A nanobody against the Bordetella lipoprotein Blc

The starting design is a nanobody that sits against several strands and a neighbouring loop of Blc, an outer membrane lipoprotein from Bordetella. Every structure and binding outcome here is predicted by computation, and none is measured.

Target sequence: MPRHFVCTLLAALGLAGLAHAAPPPKAVAIDPQRYAGKWYEIARLPTPLQRRCVGDVTVEYTVAPQSALHIDNRCRTKHGDVAAMSGLAVPREQAAGAQYRAEFLQPTPDYWIIGLDSEYRWAVVGSPDRKTLWILSRTPQLPASLLEQARQAARAQGYRLDELRYTPQR

Starting nanobody: QVQLVESGGGLVQPGGSLRLSCAASGFTISTKLMIWVRQAPGKGPEWIAYILGDISFIRDDSTKGRFTISRDNAKNTLYLQMTSLKPEDTALYYCARRKRRQRNKLYRGPGTQVTVSS

The two are predicted to dock like this:
């Protein structure tokens, strides 16, 4: 059997392998003091973590020691009361950009900031496996041009937005 | 084999102080995220404080100025120092850690009752 056939097969397998691999998303650098404070959820990919939330979803970040962030998530339920869930975002040592391990009472995805407006008007947060995503805003409504920038940042990082749900805010 | 045992609760008047303890066995508490949770009658559990390594945090400003979380690694014991206690602090207090990252279950103790009577 000629060795030329083996070389052709290896090249084909190499191309197929590259077609299946996707690079991980890239976290961006943040200033934790500027990032801290209240954010409104504008949109999300569906998640069981928020199945009880019908709107008015907010997250408040507080700077904790060693560049960690305290996370206070709140939402309105269908019964009109407020549900809350707190946890800690612990930075990965020597990570490029804002890569956090999420520490909550219940299992949660890791927390990477994968897009950030230069003026901190919007942020895109996603899990490294691309199964979860949030678009956050300093205001309860995000102007259409800024929203498109946030959506483009998520798409550029390989997140699928066809099931993105927009969060009612009052 | 993992055990958490809380102590230090009791009946106290408003403005009083208590120090809660959580003695841990079967694991080294300095290596885990440790949490204080309280549950008032008829309400869901409320995460109030946590510590991981040298990172610690009290959930909100009303408890931050009154409560302090700490750990004694030699005794494998977690503490919650509470001051300026109010009737709304009345609850069962327990410490916890997550059993496994992929499980939605906690190791927790039986808790210690804090009652602040007006």
């Amino acid at each position: 059997m000629p060795r030329h056939f083996v070389c052709t097969l290896l090249a084909a397998l190499g191309l197929a392998g590259l077609a299946h691999a996707a690079p991980p998303p890239k976290a961006v650098a943040i200033d934790p003091q500027r990032y801290a404070g209240k954010w409104y959820e504008i949109a999300r990919l569906p998640t069981p973590l928020q199945r009880r939330c019908v709107g008015d979803v907010t997250v408040e970040y507080t700077v904790a020691p060693q560049s960690a962030l305290h996370i206070d998530n709140r939402c309105r339920t269908k019964h009109g009361d407020v549900a809350a869930m707190s946890g800690l975002a612990v930075p990965r040592e020597q990570a490029a950009g804002a890569q956090y391990r999420a520490e909550f009472l219940q299992p949660t995805p890791d927390y990477w900031i994968i897009g950030l407006d230069s003026e901190y008007r919007w942020a895109v947060v996603g899990s490294p496996d691309r199964k979860t995503l949030w678009i956050l805003s300093r205001t309860p409504q995000l102007p259409a041009s800024l929203l498109e920038q946030a959506r483009q940042a998520a798409r550029a990082q390989g997140y699928r937005l066809d099931e993105l749900r927009y969060t009612p805010q009052r | 084999q993992v055990q958490l045992v809380e102590s230090g609760g009791g009946l106290v008047q408003p403005g009083g102080s208590l120090r809660l303890s959580c003695a841990a066995s079967g694991f080294t508490i300095s290596t885990k995220l440790m949490i204080w949770v309280r549950q008032a009658p008829g309400k869901g559990p409320e995460w109030i404080a946590y510590i991981l390594g040298d990172i610690s945090f009290i959930r909100d400003d009303s408890t931050k100025g009154r409560f302090t979380i700490s750990r004694d690694n030699a005794k494998n014991t977690l503490y919650l120092q509470m001051t300026s206690l109010k009737p709304e602090d009345t609850a069962l207090y327990y410490c916890a850690r997550r059993k496994r990252r992929q499980r939605n279950k906690l190791y927790r103790g039986p808790g210690t009752q804090v009652t602040v009577s007006s």

Residues are numbered sequentially along each chain. The nanobody's CDR2 lies on the strands: Tyr50 meets target His70 and Leu88, with Leu52, Ile55, Phe57 and Arg59 contacting the surface around them. Framework Trp47 rests on target Ser86, Gly87, Phe104 and Leu105. Leu33 of CDR1 and Arg98 of CDR3 both meet target Glu103, while CDR3 residues Asn104 and Leu106 touch the target loop at Pro107 and Leu105.

The first round puts phenylalanine in place of binder Tyr50, and the prediction is about level with the start. The tyrosine hydrogen bonds to target His70 and lies against His70 and Leu88. Phenylalanine loses the bond but keeps the packing and adds target Gly87, while binder Trp47 loses Gly87 and Phe104. The hydroxyl therefore seems dispensable in this pose. With no gain, Tyr50 stays.

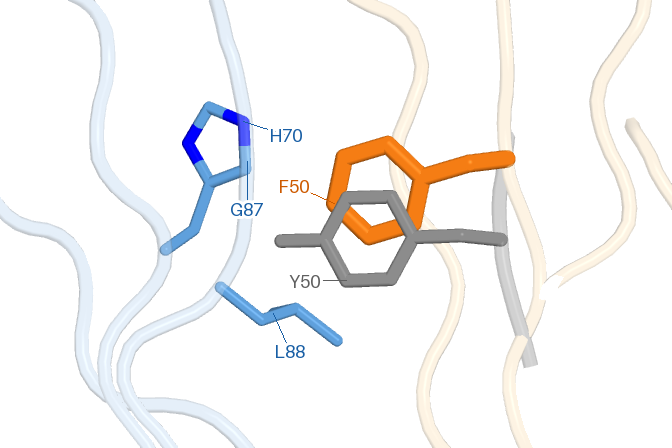
Phenylalanine in place of binder Tyr50 near target His70, Gly87 and Leu88, with the old side chain gray, the new one orange and the target's residues blue. The close-ups each come from a single predicted structure, whose polar contacts are dashed; the discussion ignores those that don't recur across predictions.

Next comes glutamate in place of binder Arg59, which leaves predicted binding much the same. Arginine hydrogen bonds to target Ser86 but sits near the positive Arg74. Glutamate bonds to both Ser86 and His70, yet lies near the target's negative Asp72. One repulsion may simply replace another, and the substitution is dropped.

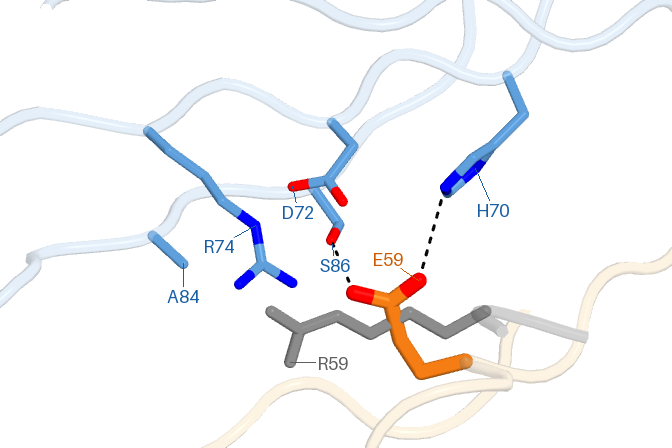
Glutamate in place of binder Arg59, with target His70, Asp72, Arg74 and Ser86.

Tyrosine in place of the same Arg59 comes out behind the starting design in the prediction. Where arginine bonds to target Ser86, the variant has no reliable placement from which to read contacts. A bulky, rigid ring may fit poorly here.

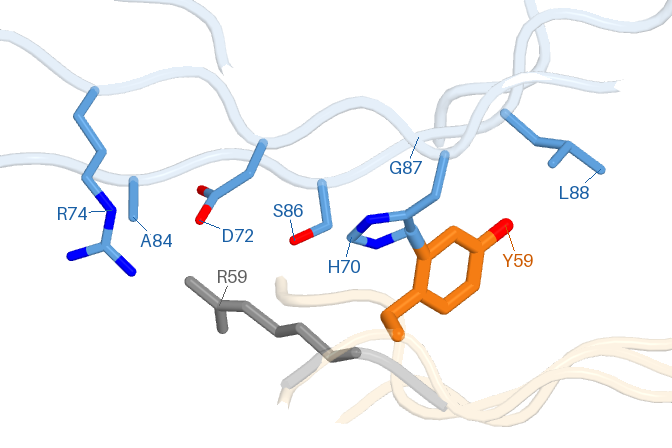
Tyrosine in place of binder Arg59, with target His70, Arg74, Ser86 and Leu88.

With threonine in place of Arg59, no real change is expected. This short side chain rests against target His70 and Ser86, shedding both the hydrogen bond and the closeness to Arg74, and binder Phe57 loses target Thr62. The position appears tolerant of different charges, though not of tyrosine. Arg59 remains.

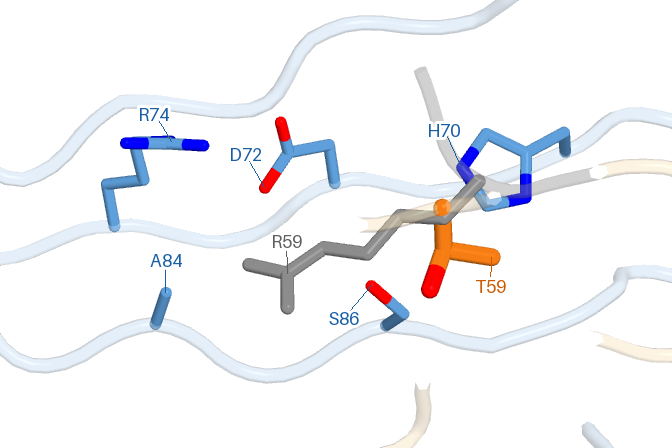
Threonine in place of binder Arg59, with target His70, Arg74 and Ser86.

In CDR3, lysine in place of binder Arg101 ties with the start in the prediction. Neither side chain holds a steady contact with the target, and the charge is conserved. Binder Trp47, Ile55 and Phe57 lose touch with target Phe104, Gln66 and Thr62, respectively, at no evident cost. Arginine is retained.

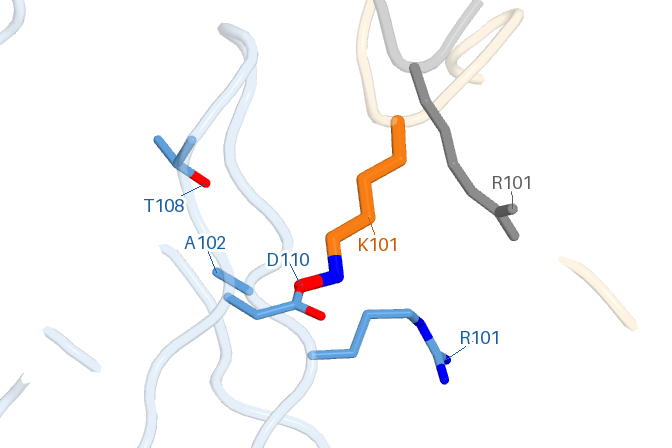
Lysine in place of binder Arg101, with the target's own Arg101, Ala102, Thr108 and Asp110.

Aspartate in place of Leu52, in CDR2, is expected to hurt. Leucine lies against target Val90, a pairing of two nonpolar side chains, and the variant cannot be docked with confidence. A likely reason is the cost of moving a carboxylate out of water onto a hydrophobic patch.

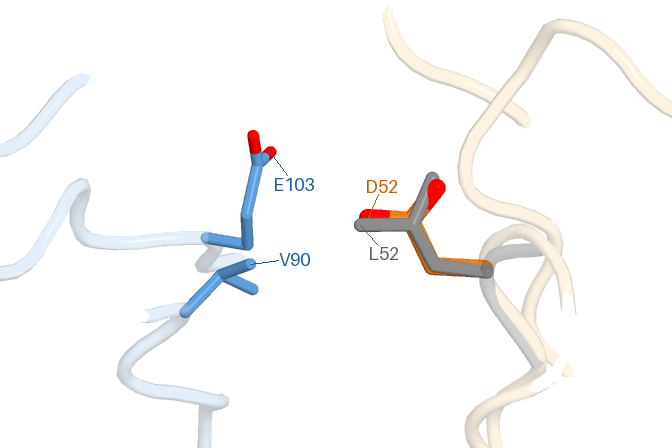
Aspartate in place of binder Leu52, laid onto the earlier pose, with target Val90 and Glu103.

Arginine in place of Gln102, in CDR3, makes little predicted difference. Glutamine has no lasting contact and arginine only grazes target Pro107, so the new charge seems to find no partner. The start is still the best design so far.

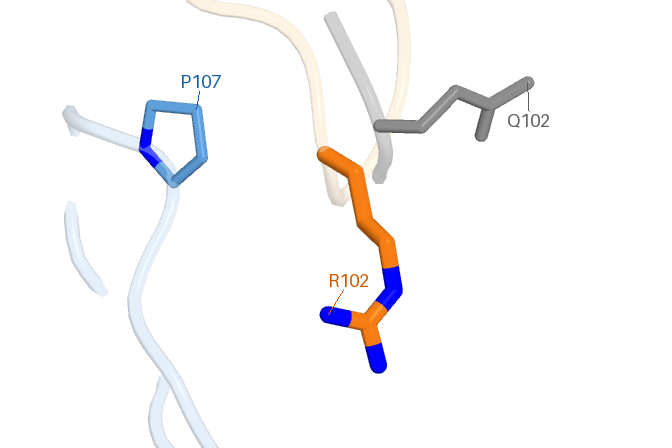
Arginine in place of binder Gln102, with target Pro107.

The round with glycine in place of Leu33, in CDR1, comes out behind in the prediction. Leucine rests against target Glu103, whereas the glycine variant settles into no dependable pose. Removing the side chain probably costs packing and may also loosen the backbone.

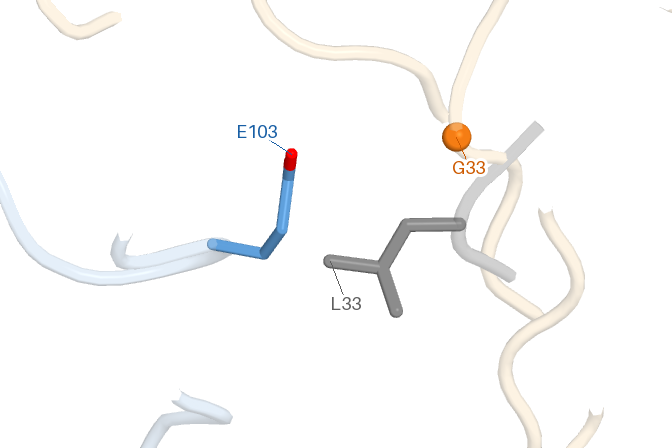
Glycine in place of binder Leu33, with target Glu103.

Lysine in place of Phe57, in CDR2, comes out far ahead in the prediction and is carried forward. The ring touches target Thr62 and His70; lysine keeps only His70, and the nanobody shifts. Binder Leu33 gains target Phe104, Tyr50 gains Ser86, and Leu52 gains Leu88, while Trp47 leaves Gly87, Phe104 and Leu105. Lysine's own contact does not explain the gain. A flexible chain replacing a rigid ring may let the whole interface seat better.

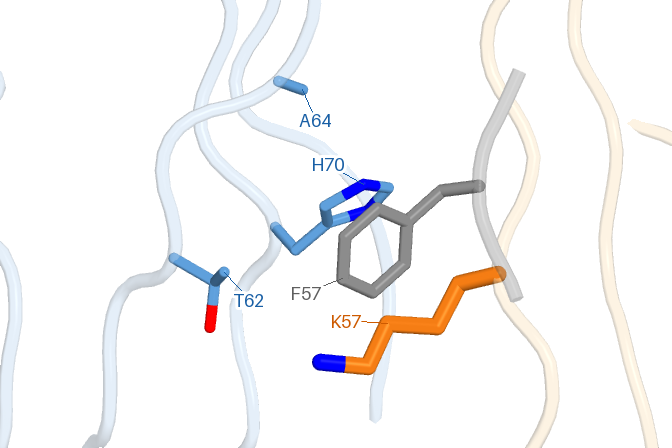
Lysine in place of binder Phe57, with target Thr62, Ala64 and His70.

On that design, phenylalanine in place of binder Leu33 is expected to help greatly. Both side chains touch target Glu103 and Phe104, so the partners alone do not account for it. The larger ring plausibly fills the space better, which agrees with the earlier loss for glycine. The best design so far now carries Phe33 and Lys57.

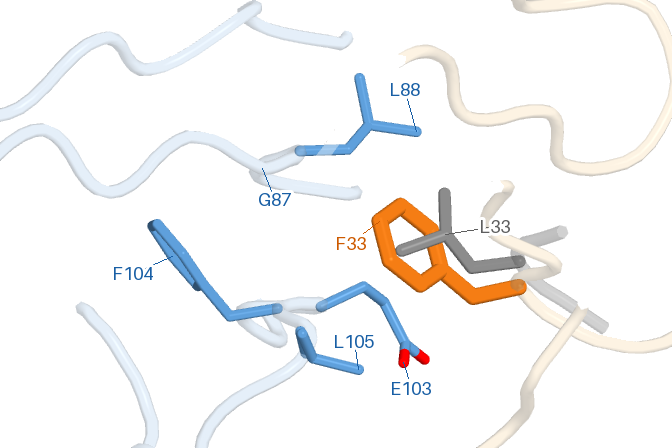
Phenylalanine in place of binder Leu33, with target Leu88, Glu103, Phe104 and Leu105.

Alanine in place of Ser56, in CDR2, draws level with this design in the prediction. Each only brushes target His70, suggesting that the serine hydroxyl contributes little. The substitution is not kept.

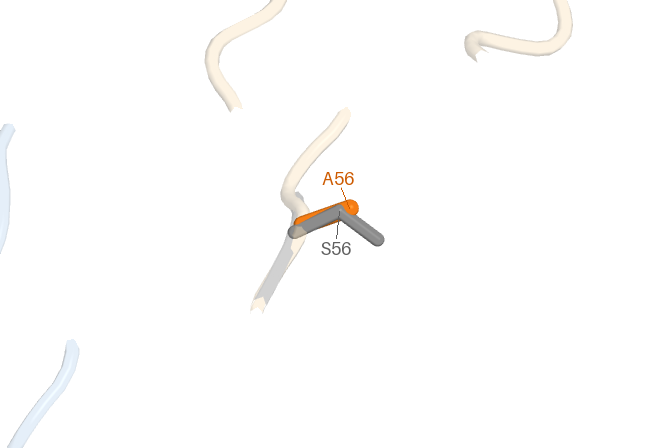
Alanine in place of binder Ser56, with no target residue near enough to draw.

With asparagine in place of Ser56, predicted binding again holds steady. The larger amide also just skims target His70, and a new contact between binder Phe33 and target Leu88 brings no clear benefit. Serine stays at what looks like a peripheral position.

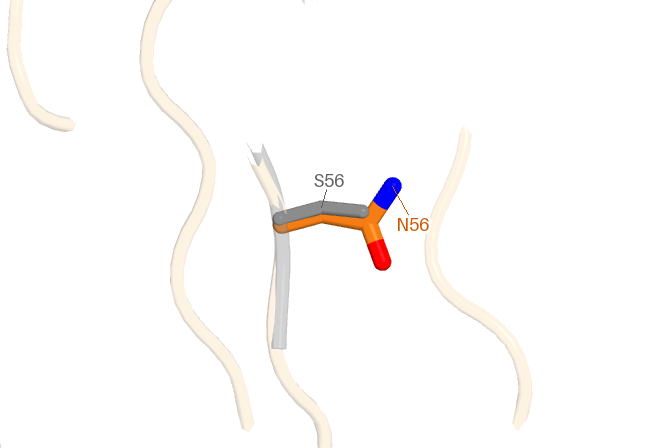
Asparagine in place of binder Ser56, with no target residue within drawing range.

Glutamate in place of Ile55, in CDR2, falls far behind the best design so far in the prediction. In the current pose, isoleucine nestles against target Pro65 and Leu88, both nonpolar. The variant yields no trustworthy placement, probably because that surface offers a charge nothing to make up for lost water.

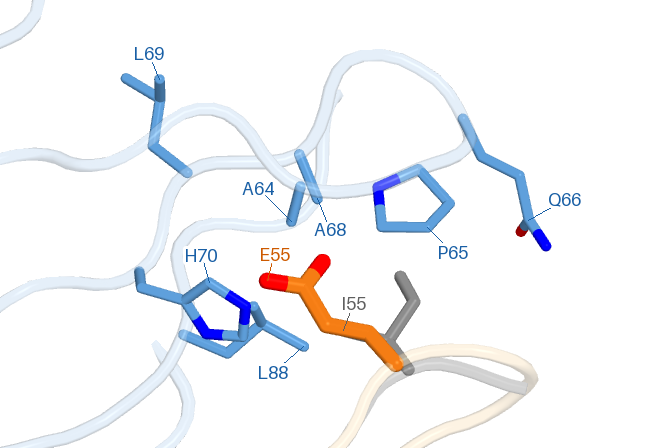
Glutamate in place of binder Ile55, laid onto the earlier pose, with target Pro65, Gln66, Ala68 and Leu88.

Asparagine in place of Asp54, in CDR2, is expected to be neutral. Both make only glancing contact with target Gln66, so the negative charge seems to matter little here. Asp54 is retained.

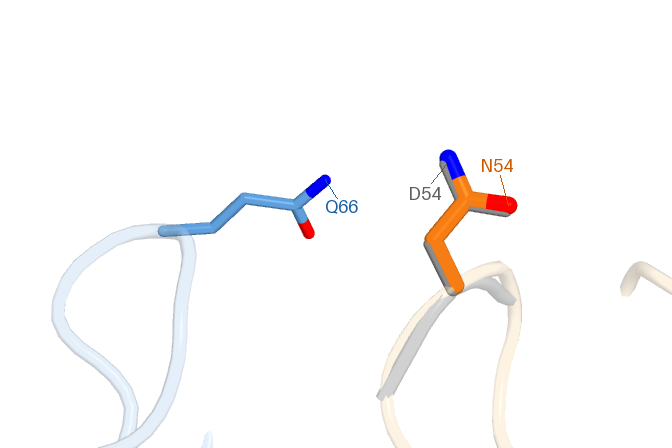
Asparagine in place of binder Asp54, with target Gln66.

Histidine in place of binder Tyr50 is expected to hurt badly. Tyrosine now lies across target His70, Gly87 and Leu88 and hydrogen bonds to His70 and the Gly87 backbone; with histidine, the pose becomes uncertain. The smaller, more polar ring may neither cover this patch nor reach those partners. The tolerance of phenylalanine points to ring size and hydrophobicity, although that round precedes the shift in pose.

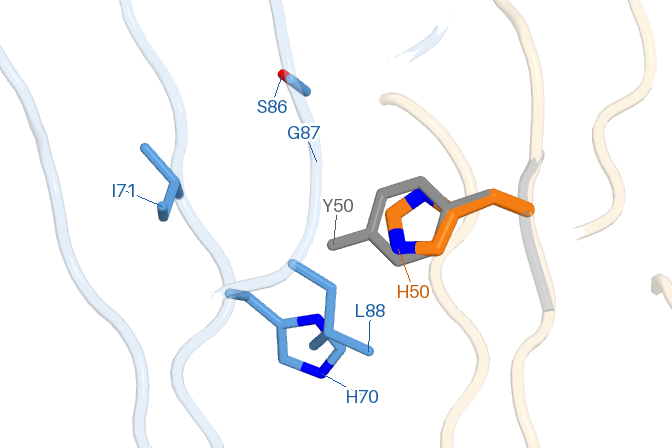
Histidine in place of binder Tyr50, laid onto the earlier pose, with target His70, Gly87 and Leu88.

The best design overall has lysine in place of Phe57 and phenylalanine in place of Leu33. It comes out far ahead of the start in the prediction, with a confidently modelled interface.

Final nanobody: QVQLVESGGGLVQPGGSLRLSCAASGFTISTKFMIWVRQAPGKGPEWIAYILGDISKIRDDSTKGRFTISRDNAKNTLYLQMTSLKPEDTALYYCARRKRRQRNKLYRGPGTQVTVSS

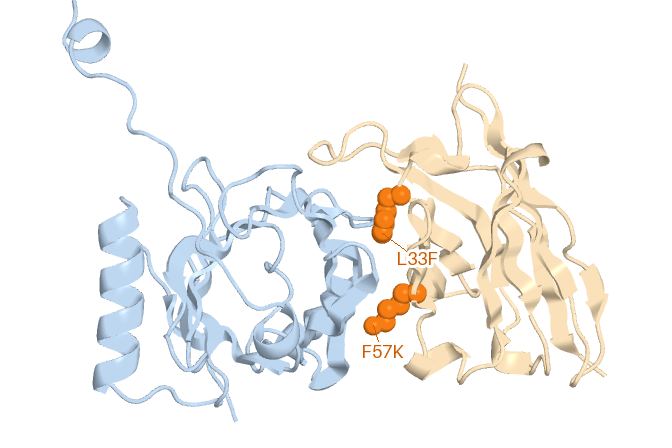
The final complex, with the target pale blue, the binder pale orange, and binder Phe33 and Lys57 as orange spheres.

The predictions favor a binder that covers target His70, Leu88 and their surroundings with largely nonpolar side chains: a large aromatic at 50 and hydrophobic residues at 52 and 55. They prefer phenylalanine at 33, against target Glu103 and Phe104, and lysine over phenylalanine at 57. In the final model, binder Ile35, Val37, Arg98 and Leu106 also surround target Leu105, while binder Asp61 and Arg101 form salt bridges with target Arg74 and Asp110, though no round isolates the worth of these contacts.

Binder positions 54, 56 and 102 appear indifferent to the substitutions tried, and 59 accepts glutamate or threonine in the starting pose. What the predictions disfavor is an acidic side chain at 52 or 55, glycine at 33, histidine at 50 and tyrosine at 59.